The target was a carbohydrate-binding family 25 protein from Syntrophomonadaceae.

Target sequence (residues cited without a prefix): MASEIRMQGGVVASPYPVNTGENLKIIYNGLLAQSGADRVFLHMGYGPSTHWASIHDQEMMRTDRGFETTLKVERPDRINFCFKDSANNWDNNNGMNWSV

Starting antibody Fv (heavy chain H: and light chain L:, each numbered sequentially): VH: QVQLTESGPGLVAPSQSLSITCTVSGFSLARAYIHWVRQPPGKGLEWLVVIDLQDRSYYNSALKSRLSISKDNSKSQVFLKMNSLQTDDTAMYYCARLGNYGYWGQGTTLTVSS VL: DIELTQSPATLSVTPGDSVSLSCRASQSISYYLHWYQQKSHESPRLLIKYATTLQSGIPSRFSGSGSGTDFTLSINSVETEDFGMYFCQQGSDYPYTFGGGTKLEIK

Computed backbone of the complex, before any changes:
Amino acid sequence: MASEIRMQGGVVASPYPVNTGENLKIIYNGLLAQSGADRVFLHMGYGPSTHWASIHDQEMMRTDRGFETTLKVERPDRINFCFKDSANNWDNNNGMNWSV
Amino acid sequence: QVQLTESGPGLVAPSQSLSITCTVSGFSLARAYIHWVRQPPGKGLEWLVVIDLQDRSYYNSALKSRLSISKDNSKSQVFLKMNSLQTDDTAMYYCARLGNYGYWGQGTTLTVSS
Amino acid sequence: DIELTQSPATLSVTPGDSVSLSCRASQSISYYLHWYQQKSHESPRLLIKYATTLQSGIPSRFSGSGSGTDFTLSINSVETEDFGMYFCQQGSDYPYTFGGGTKLEIK
């Protein structure tokens, strides 16, 4: 039995809530996916929404639901993220980003 | 229903400039990447340029100095310009949504001839 | 720029034959490879996206395989409407590029 959170801007995260050591699946079907981007990356970091730590990019896989990826949650902090494509277009949820 | 339609001058003399327009419908141009692709008679497809969501452009390396692209979201139009035309620029010119979408216009023929 | 090499340049077959068309990239493009069909006097039509995903409305006799640098388009039991040109296109890096094409023609 899996639970998930559906967020505005075409994002789904599962499981929700997620614990340190678990795998978190992110599905993105927002602006970049709908506009025709071929390559999309998850841009993520831990901690306060104003100061992200351990920032990295993770390439996502195109599926019939949009773009998907799975990450292992390594810290008991808030996970902040947004998306970019190979042309350096960003979808940052109108500046709010996403957090879980 | 998604539609892309190219329009251009048809026949142009060498050394002059090309201006062609892609008119789109069935989707918001402001939320779409639009590509231009050309095809000389009897030959293959050559990718030219893309305009992205923020009006940034990425060009074919060999043609970069002669190409420019722009758009007007309110008119649902994308504009391709090419300078210094030569006879080997004779081709069918397509606008398209590539990749996941695969929507192509019918193309417009450009003939560069004296 | 990423070069795509398609082979063979021309493939002559009889309807009912099964065929494979090759596309090789000059460097890894992961799975960012799309296949198009172009019949005489028509615009290209998307067949396969992301190397293996069949586009909606395309007959199941078409399939795609491969990743990295070597990709294949397969047509199981060629039909008369399948004759024409086939192009691969990479969407991994700008500038985007097309392969030179394979002409599928009746024997």

All structures and effects described here were computed by structure prediction, and none was measured experimentally.

## Design 1: H:R56K

In the starting antibody, which served as the first parent, H:Arg56 of CDR-H2 hydrogen-bonded to target Asn89 and to the backbone of Ala87 and Asn88. The substitution H:R56K was predicted to be deleterious. The variant could not be placed reliably on the target. Lysine retains the charge, but its single amine may have been less able than a branched guanidinium group to bridge several acceptors in this parent.

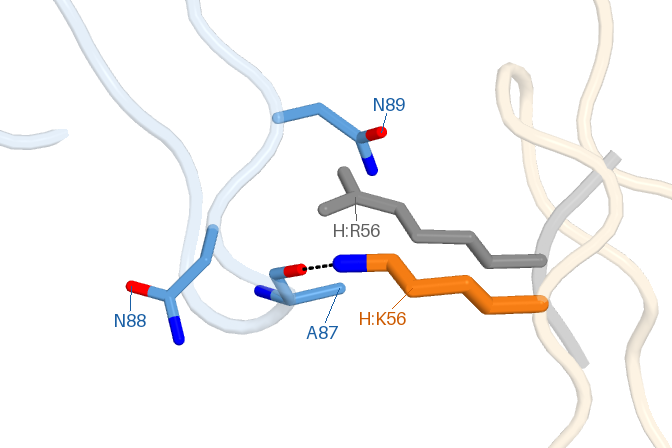
H:R56K beside Ala87, Asn88 and Asn89, with the old side chain gray, the new one orange and target residues blue. In every panel, a dashed line is a polar contact in that particular model; the text counts only contacts that most of the models share.

## Design 2: L:Y31P, L:Y32S

Two adjacent CDR-L1 tyrosines were replaced. L:Tyr31 had rested on Met61 and hydrogen-bonded to the Arg62 backbone, while L:Tyr32 had lain against Asp38, Arg39 and Glu59, bonding to the last. The design ranked lower than the parent. Its binding mode was uncertain; lost aromatic packing or a proline-constrained loop could have been responsible.

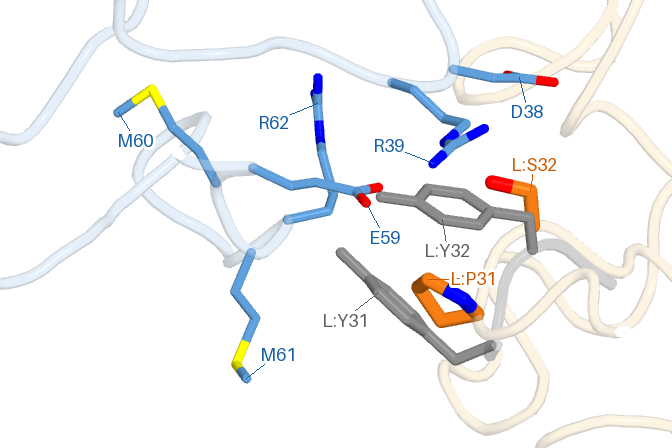
L:Y31P and L:Y32S near target Asp38, Arg39 and Glu59 to Arg62.

## Design 3: H:D52Y, L:Y31W, L:Y50I

Before these substitutions, H:Asp52 touched and hydrogen-bonded to Asn89, and L:Tyr31 contacted Met61 and Arg62. L:Tyr50, in CDR-L2, lay against Asp38 and Arg62 and bonded to the Asp38 side chain and backbone. Predicted affinity increased, and this design became the parent.

H:Tyr52 covered Ala87 and Asn89, while L:Trp31 and L:Ile50 retained only packing, against Met61 and Arg62 respectively. Elsewhere, L:Ser92 gained a hydrogen bond to Arg39, H:Tyr58 left Ala87, and L:Tyr96 lost its bond to Asp38. Broader packing by H:Tyr52 may have outweighed the losses, although the three contributions were not separated.

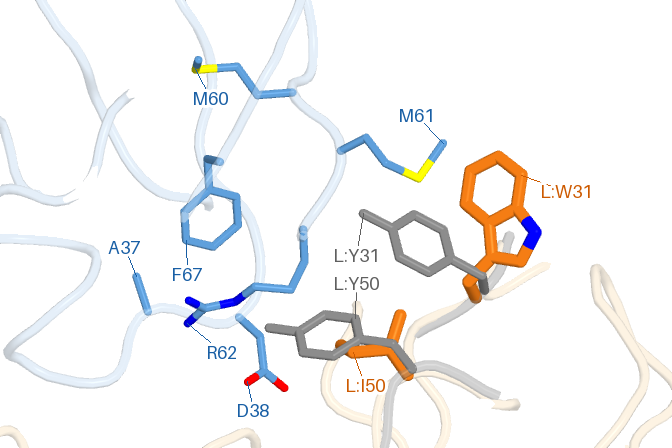
L:Y50I and L:Y31W with target Asp38, Met61, Arg62 and Phe67.

## Design 4: H:Y33R, L:G91Y

Arginine replaced H:Tyr33 of CDR-H1, which had lain along Ser35, Gly36 and Ala37, with a hydrogen bond to Asp85 and a backbone-to-backbone bond to Ser35. Tyrosine replaced L:Gly91 of CDR-L3, which had only grazed Asp38 and Arg39. The predicted effect was strongly negative. No dependable arrangement of the complex emerged. Removal of a well-seated ring and crowding at the former glycine were both plausible causes.

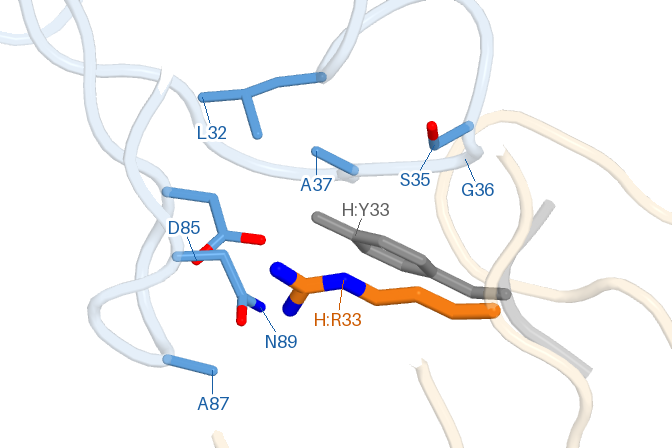
H:Y33R superimposed on the parent's pose, near target Ser35 to Ala37 and Asp85.

## Design 5: H:R56S, L:W31V

This design shortened H:Arg56, which bonded to Asn89 and the Ala87 backbone, and L:Trp31, which leaned on Met61. It ranked far lower than the parent. New contacts could not be assigned with confidence, but the smaller side chains may have fallen short of their former partners.

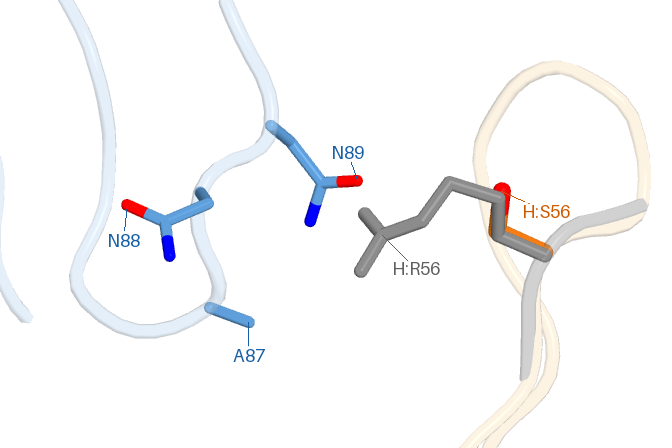
H:R56S overlaid on the parent's pose, with target Ala87, Asn88 and Asn89.

## Design 6: H:R31S

H:Arg31 of CDR-H1 packed against target Leu31 and hydrogen-bonded through its backbone to Ser35. Substitution by serine was predicted to destabilize the complex greatly. The antibody's placement became uncertain. Because serine can offer the same backbone bond, the penalty probably reflected loss of the long side chain that lay against the target helix.

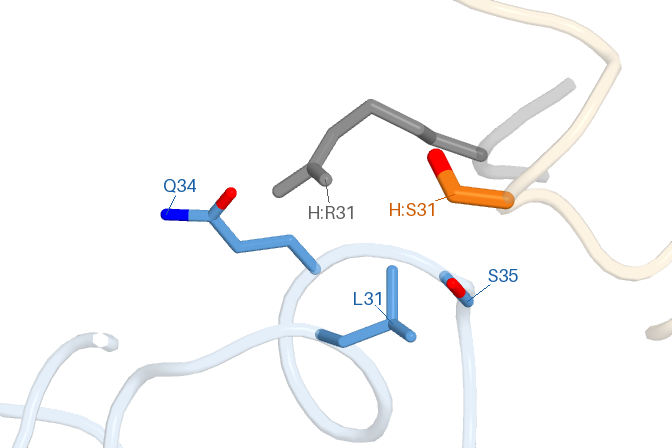
H:R31S mapped onto the parent's pose, beside target Leu31, Gln34 and Ser35.

## Design 7: H:L53N

Asparagine was introduced in CDR-H2 at H:Leu53, which had sat against Leu31 and Ser35 of the same helix. Predicted affinity decreased sharply, and no reliable pose was obtained. Asparagine is close to leucine in size but polar, which suggested that the patch around target Leu31 favors a hydrophobic partner.

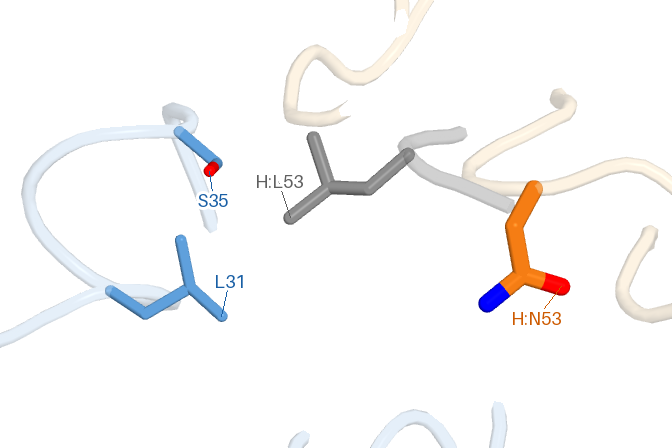
H:L53N facing target Leu31 and Ser35.

## Design 8: H:N100Y, L:W31Y

Tyrosine replaced both H:Asn100 of CDR-H3, which touched Arg62, and L:Trp31, which touched Met61. The pair was predicted to be highly beneficial and was carried forward into the new parent.

H:Tyr100 packed against Arg62, and the restored L:Tyr31 recovered its bond to the Arg62 backbone while staying on Met61. H:Tyr101 gained a hydrogen bond to the Ala33 backbone, and L:Ser92 lost one to Arg39. An aromatic ring offers arginine a broad face and possible cation–π attraction, which may have contributed, though neither substitution was made alone.

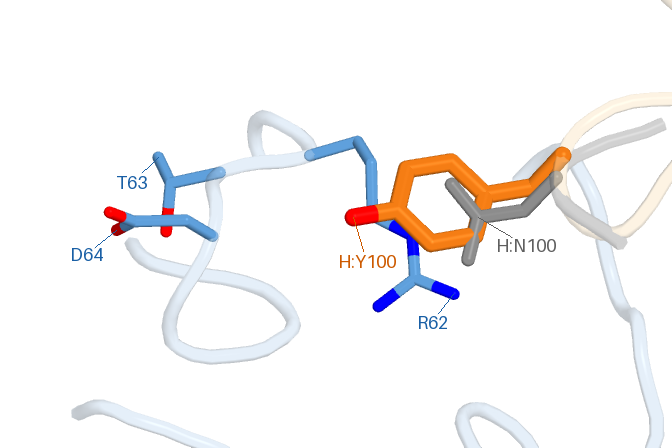
H:N100Y alongside target Arg62, Thr63 and Asp64.

## Design 9: H:R31K, H:D55G, H:Y100S

Of the residues substituted, H:Arg31 lay against Leu31 and bonded to Gln34 and Ser35, H:Asp55 had no consistent target contact, and H:Tyr100 rested on Arg62. The combination had a large negative predicted effect.

H:Lys31 kept only the backbone bond to Ser35, H:Gly55 made no lasting contact, and H:Ser100 scarcely reached Asp38 and Arg62. L:Tyr96 regained its bond to Asp38, but this apparently did not offset the packing lost at Leu31 and Arg62.

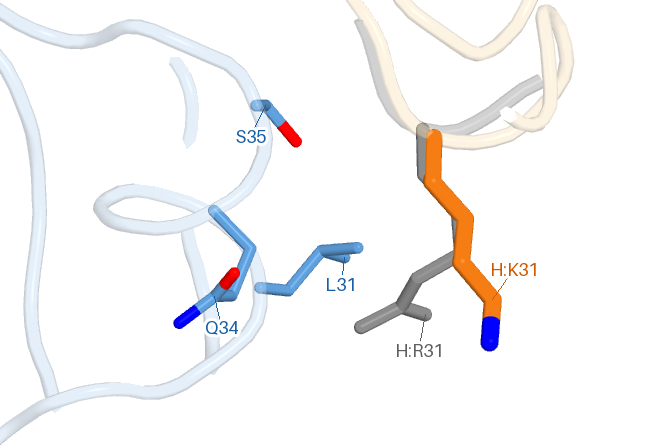
H:R31K next to target Leu31, Gln34 and Ser35.

## Design 10: H:Y52E, H:Y101E, L:Y32Q

Three tyrosines were exchanged. H:Tyr52 had covered Ala87 and Asn89; H:Tyr101 had lain on Gln34 and Gly36 and bonded to the Ala33 backbone; and L:Tyr32 had engaged Asp38, Arg39 and Glu59. The design ranked much lower than the parent and lacked a well-defined pose. Loss of aromatic surface was a likely cause, perhaps compounded by adding negative charge opposite a site with several acidic residues.

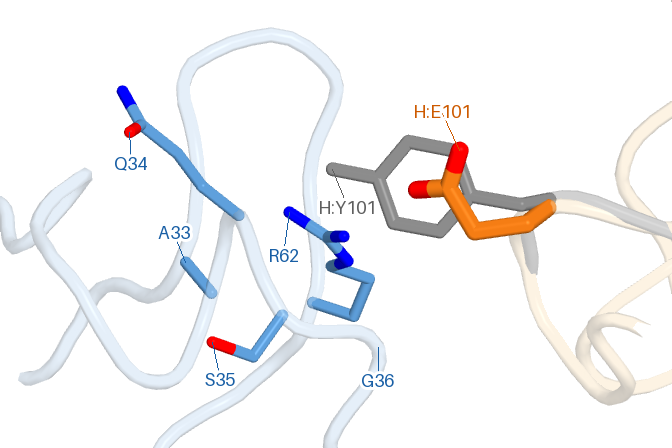
H:Y101E placed on the parent's pose, near target Ala33 to Gly36 and Arg62.

## Design 11: L:I50Y

L:Ile50, whose only contact was with Arg62, was returned to the starting tyrosine. The substitution was predicted to stabilize the complex, and the design became the parent.

L:Tyr50 packed against both Asp38 and Arg62 and bonded to the Asp38 backbone. Hydrogen bonds also appeared from H:Tyr100 to Asp64, L:Ser92 to Arg39 and L:Tyr96 to Asp38. A hydroxyl-bearing ring seemed to suit this polar surface better than an aliphatic side chain, suggesting that design 3 had advanced despite L:Y50I.

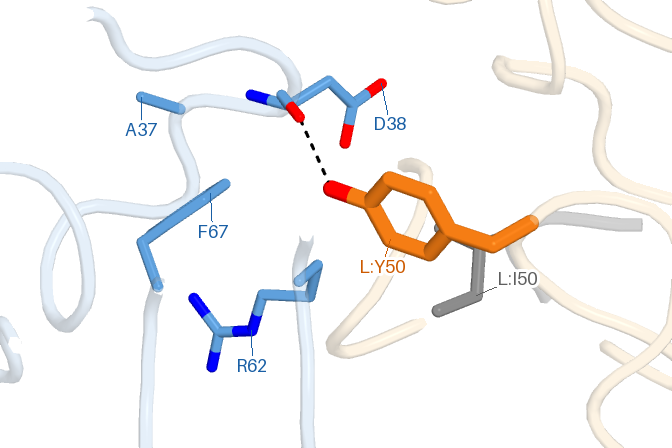
L:I50Y among target Ala37, Asp38, Arg62 and Phe67.

## Design 12: L:Y31E

Glutamate took the place of L:Tyr31, which packed against Met61 and bonded to the Arg62 backbone. The substitution was predicted to be roughly neutral, and the parent was retained. L:Glu31 made no persistent target contact, and H:Tyr33 lost its packing with Gly36. The contacts of L:Tyr31 thus appeared dispensable in this parent, which pointed indirectly to H:N100Y as the larger contributor in design 8.

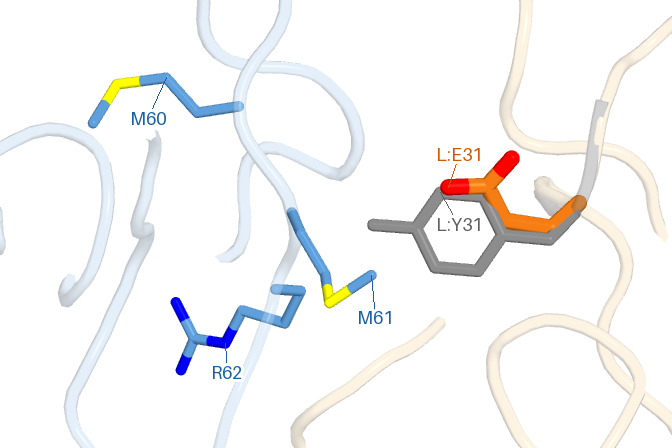
L:Y31E with target Met60, Met61 and Arg62.

## Design 13: L:Y50Q, L:G91H

These substitutions altered L:Tyr50, which spanned Asp38 and Arg62, and L:Gly91, which was in marginal contact with Asp38 and Arg39. Predicted affinity decreased relative to the parent.

L:Gln50 touched Arg62 and bonded to its backbone but no longer reached Asp38. L:His91 packed against Asp38, which lost its contact with L:Tyr32 and its hydrogen bond to L:His34. The bond from H:Tyr33 to Asn89 also disappeared. Disruption of the network around Asp38, by either substitution, was a plausible explanation.

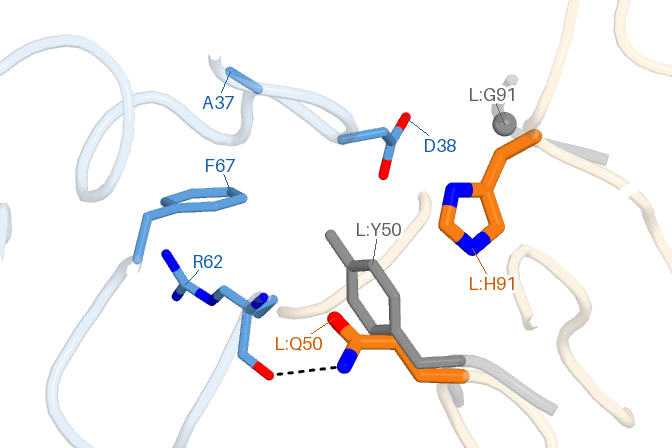
L:Y50Q and L:G91H around target Ala37, Asp38, Arg62 and Phe67.

## Design 14: H:R31T, H:Y33T, H:R97Y

All three substituted residues faced the target helix. H:Arg31 had contacted Leu31 and Gln34, H:Tyr33 had covered Ser35 to Ala37 while bonding to Asp85 and Asn89, and H:Arg97 of CDR-H3 had bonded to the Gln34 and Ser35 backbone. The set was predicted to be severely deleterious. No trustworthy pose resulted, possibly because several supports for one short target segment were removed at once.

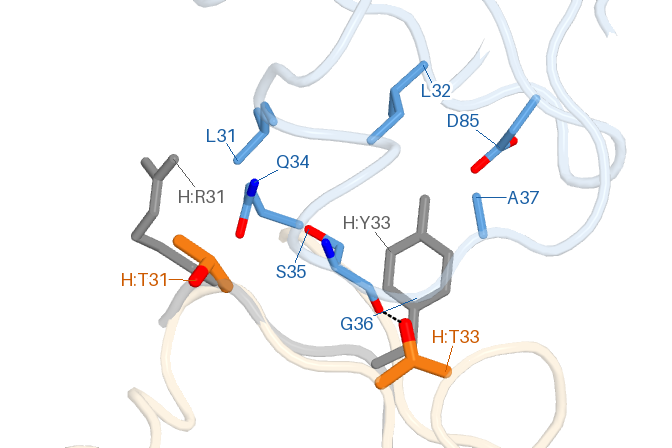
H:Y33T and H:R31T near target Leu31, Gln34 to Ala37 and Asp85.

## Design 15: H:R56K

The substitution from design 1 was made in the current parent, where H:Arg56 bonded to Asn89 and the Ala87 backbone. The design ranked about level with the parent and was not adopted. H:Lys56 preserved the Ala87 bond but not the one to Asn89. The contrast with design 1 suggested a dependence on context, perhaps because H:Tyr52 now supported the same target segment.

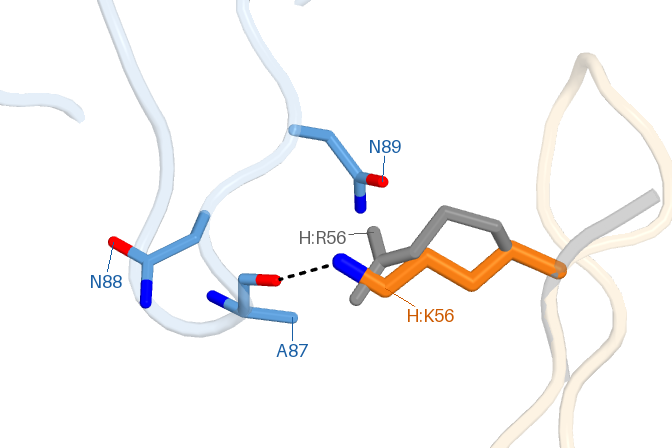
H:R56K opposite target Ala87, Asn88 and Asn89.

## Design 16: H:R56Y, H:R97E

Two arginines were substituted: H:Arg56, a hydrogen-bond partner of Ala87 and Asn89, and H:Arg97, which held the Gln34 and Ser35 backbone. A large decrease in predicted affinity followed.

H:Tyr56 lay against Ala87 without bonding, and H:Glu97 merely brushed Ser35 and Gly36. H:Tyr52 traded contact with Ala87 for Ser35, H:Leu53 left Ser35, and H:Tyr33 lost its Asn89 bond, while L:Tyr31 gained one to the Met60 backbone. Glutamate cannot donate hydrogen bonds to backbone carbonyls, which may explain part of the combined effect.

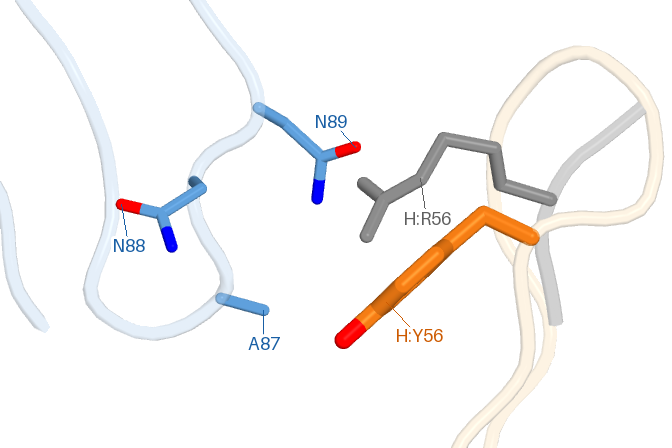
H:R56Y beside target Ala87, Asn88 and Asn89.

## Design 17: H:Y33M, H:L98Y

Methionine replaced H:Tyr33, which linked the Ser35 to Ala37 stretch with Asp85 and Asn89, and tyrosine replaced H:Leu98 of CDR-H3, which only skimmed Asp38. Together they were predicted to destabilize the complex substantially.

H:Met33 retained the packing and the backbone bond but lost the bonds to Asp85 and Asn89, and H:Tyr98 found no stable partner. H:Arg97 also lost its bond to Ser35, and H:Tyr101 its packing with Gln34. Packing alone may be insufficient at H:33, although H:Tyr98 could equally have disturbed CDR-H3.

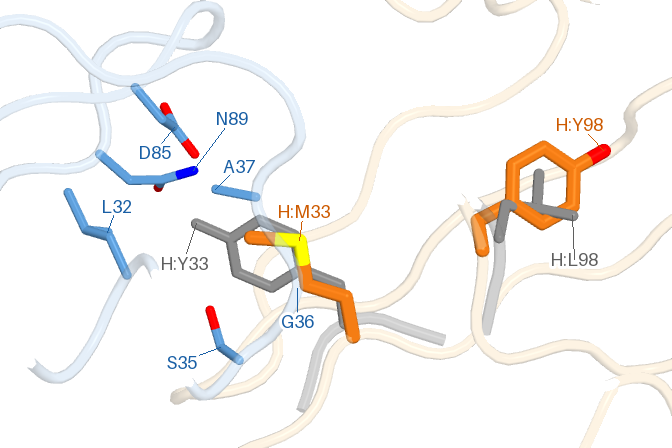
H:Y33M and H:L98Y with target Ser35 to Ala37, Asp85 and Asn89.

## Design 18: H:Y33G, H:R56K, L:G91S

This design changed H:Tyr33, which contacted Ser35 to Ala37, Asp85 and Asn89; H:Arg56, which bonded to Ala87 and Asn89; and L:Gly91, at the fringe of Asp38 and Arg39. It ranked far below the parent.

H:Gly33 kept only the backbone bond to Ser35, H:Lys56 bonded to the Ala87 backbone, and L:Ser91 met Asp38. H:Tyr52 gained contacts with Ala37 and Asp85, but hydrogen bonds were lost from H:Arg97 to Ser35, L:His34 to Asp38 and L:Ser92 to Arg39. Since H:R56K alone had been about neutral in this parent, the missing ring, the added side chain at L:91, or both were probably responsible.

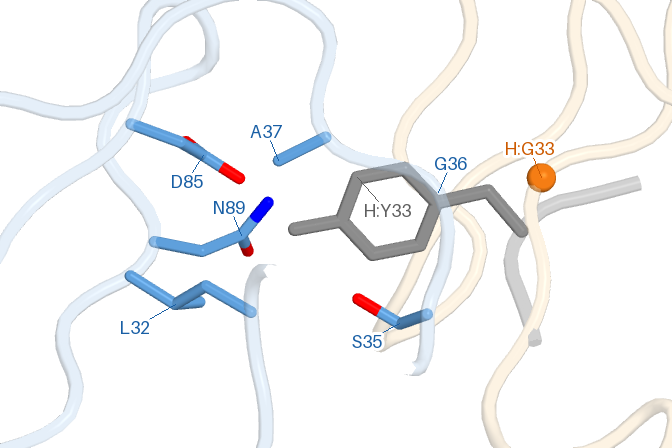
H:Y33G near target Leu32, Ser35 to Ala37, Asp85 and Asn89.

## Final design and target preferences

The highest-ranking sequence was that of design 11: VH: QVQLTESGPGLVAPSQSLSITCTVSGFSLARAYIHWVRQPPGKGLEWLVVIYLQDRSYYNSALKSRLSISKDNSKSQVFLKMNSLQTDDTAMYYCARLGYYGYWGQGTTLTVSS VL: DIELTQSPATLSVTPGDSVSLSCRASQSISYYLHWYQQKSHESPRLLIKYATTLQSGIPSRFSGSGSGTDFTLSINSVETEDFGMYFCQQGSDYPYTFGGGTKLEIK

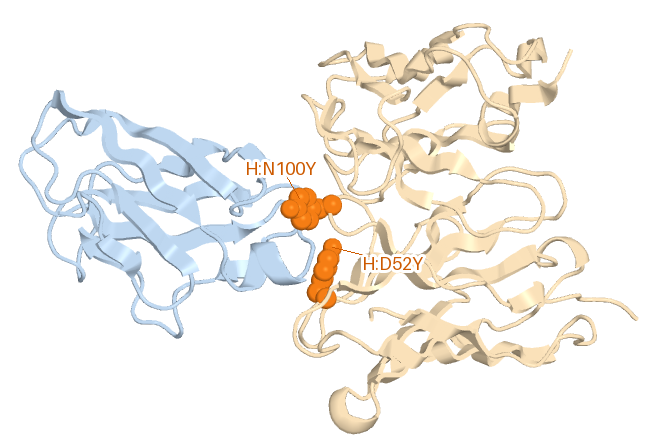
The final complex, with the target pale blue, the antibody pale orange and side chains that differ from the start as orange spheres.

This design ranked far higher than the starting antibody, and its interface was predicted with confidence. It differed only by H:D52Y and H:N100Y, as both light-chain substitutions from design 3 had reverted. The net gain therefore belonged to these two tyrosines, although neither was introduced alone.

Along the target's Leu31 to Ala37 stretch, the predictions favored a long arginine at H:31 and a hydrophobic leucine at H:53, each supported by a single substitution. Combined substitutions also pointed to tyrosines at H:33 and H:101, which provided both packing and hydrogen bonds, and to arginine at H:97 as a donor to the target backbone. At Ala87 to Asn89, the preferred arrangement was tyrosine at H:52 beside a long, basic donor at H:56.

On the charged surface formed by Asp38, Arg39, Glu59 and Arg62, the predictions favored tyrosines at H:100, L:50 and, less directly, L:32. L:His34 and L:Tyr96 bonded to Asp38, and L:Ser92 and a salt bridge from L:Asp93 held Arg39, but these positions were never varied. L:31 tolerated glutamate despite losing its contacts.

The predictions disfavored shortening H:Arg31, making H:Leu53 polar, and combinations that exchanged the central tyrosines for small, flexible or charged residues. Every design that replaced L:Gly91 also ranked lower, always in the company of other substitutions. Overall, they favored aromatic side chains able to pack and hydrogen-bond at once, with little added bulk beside Asp38.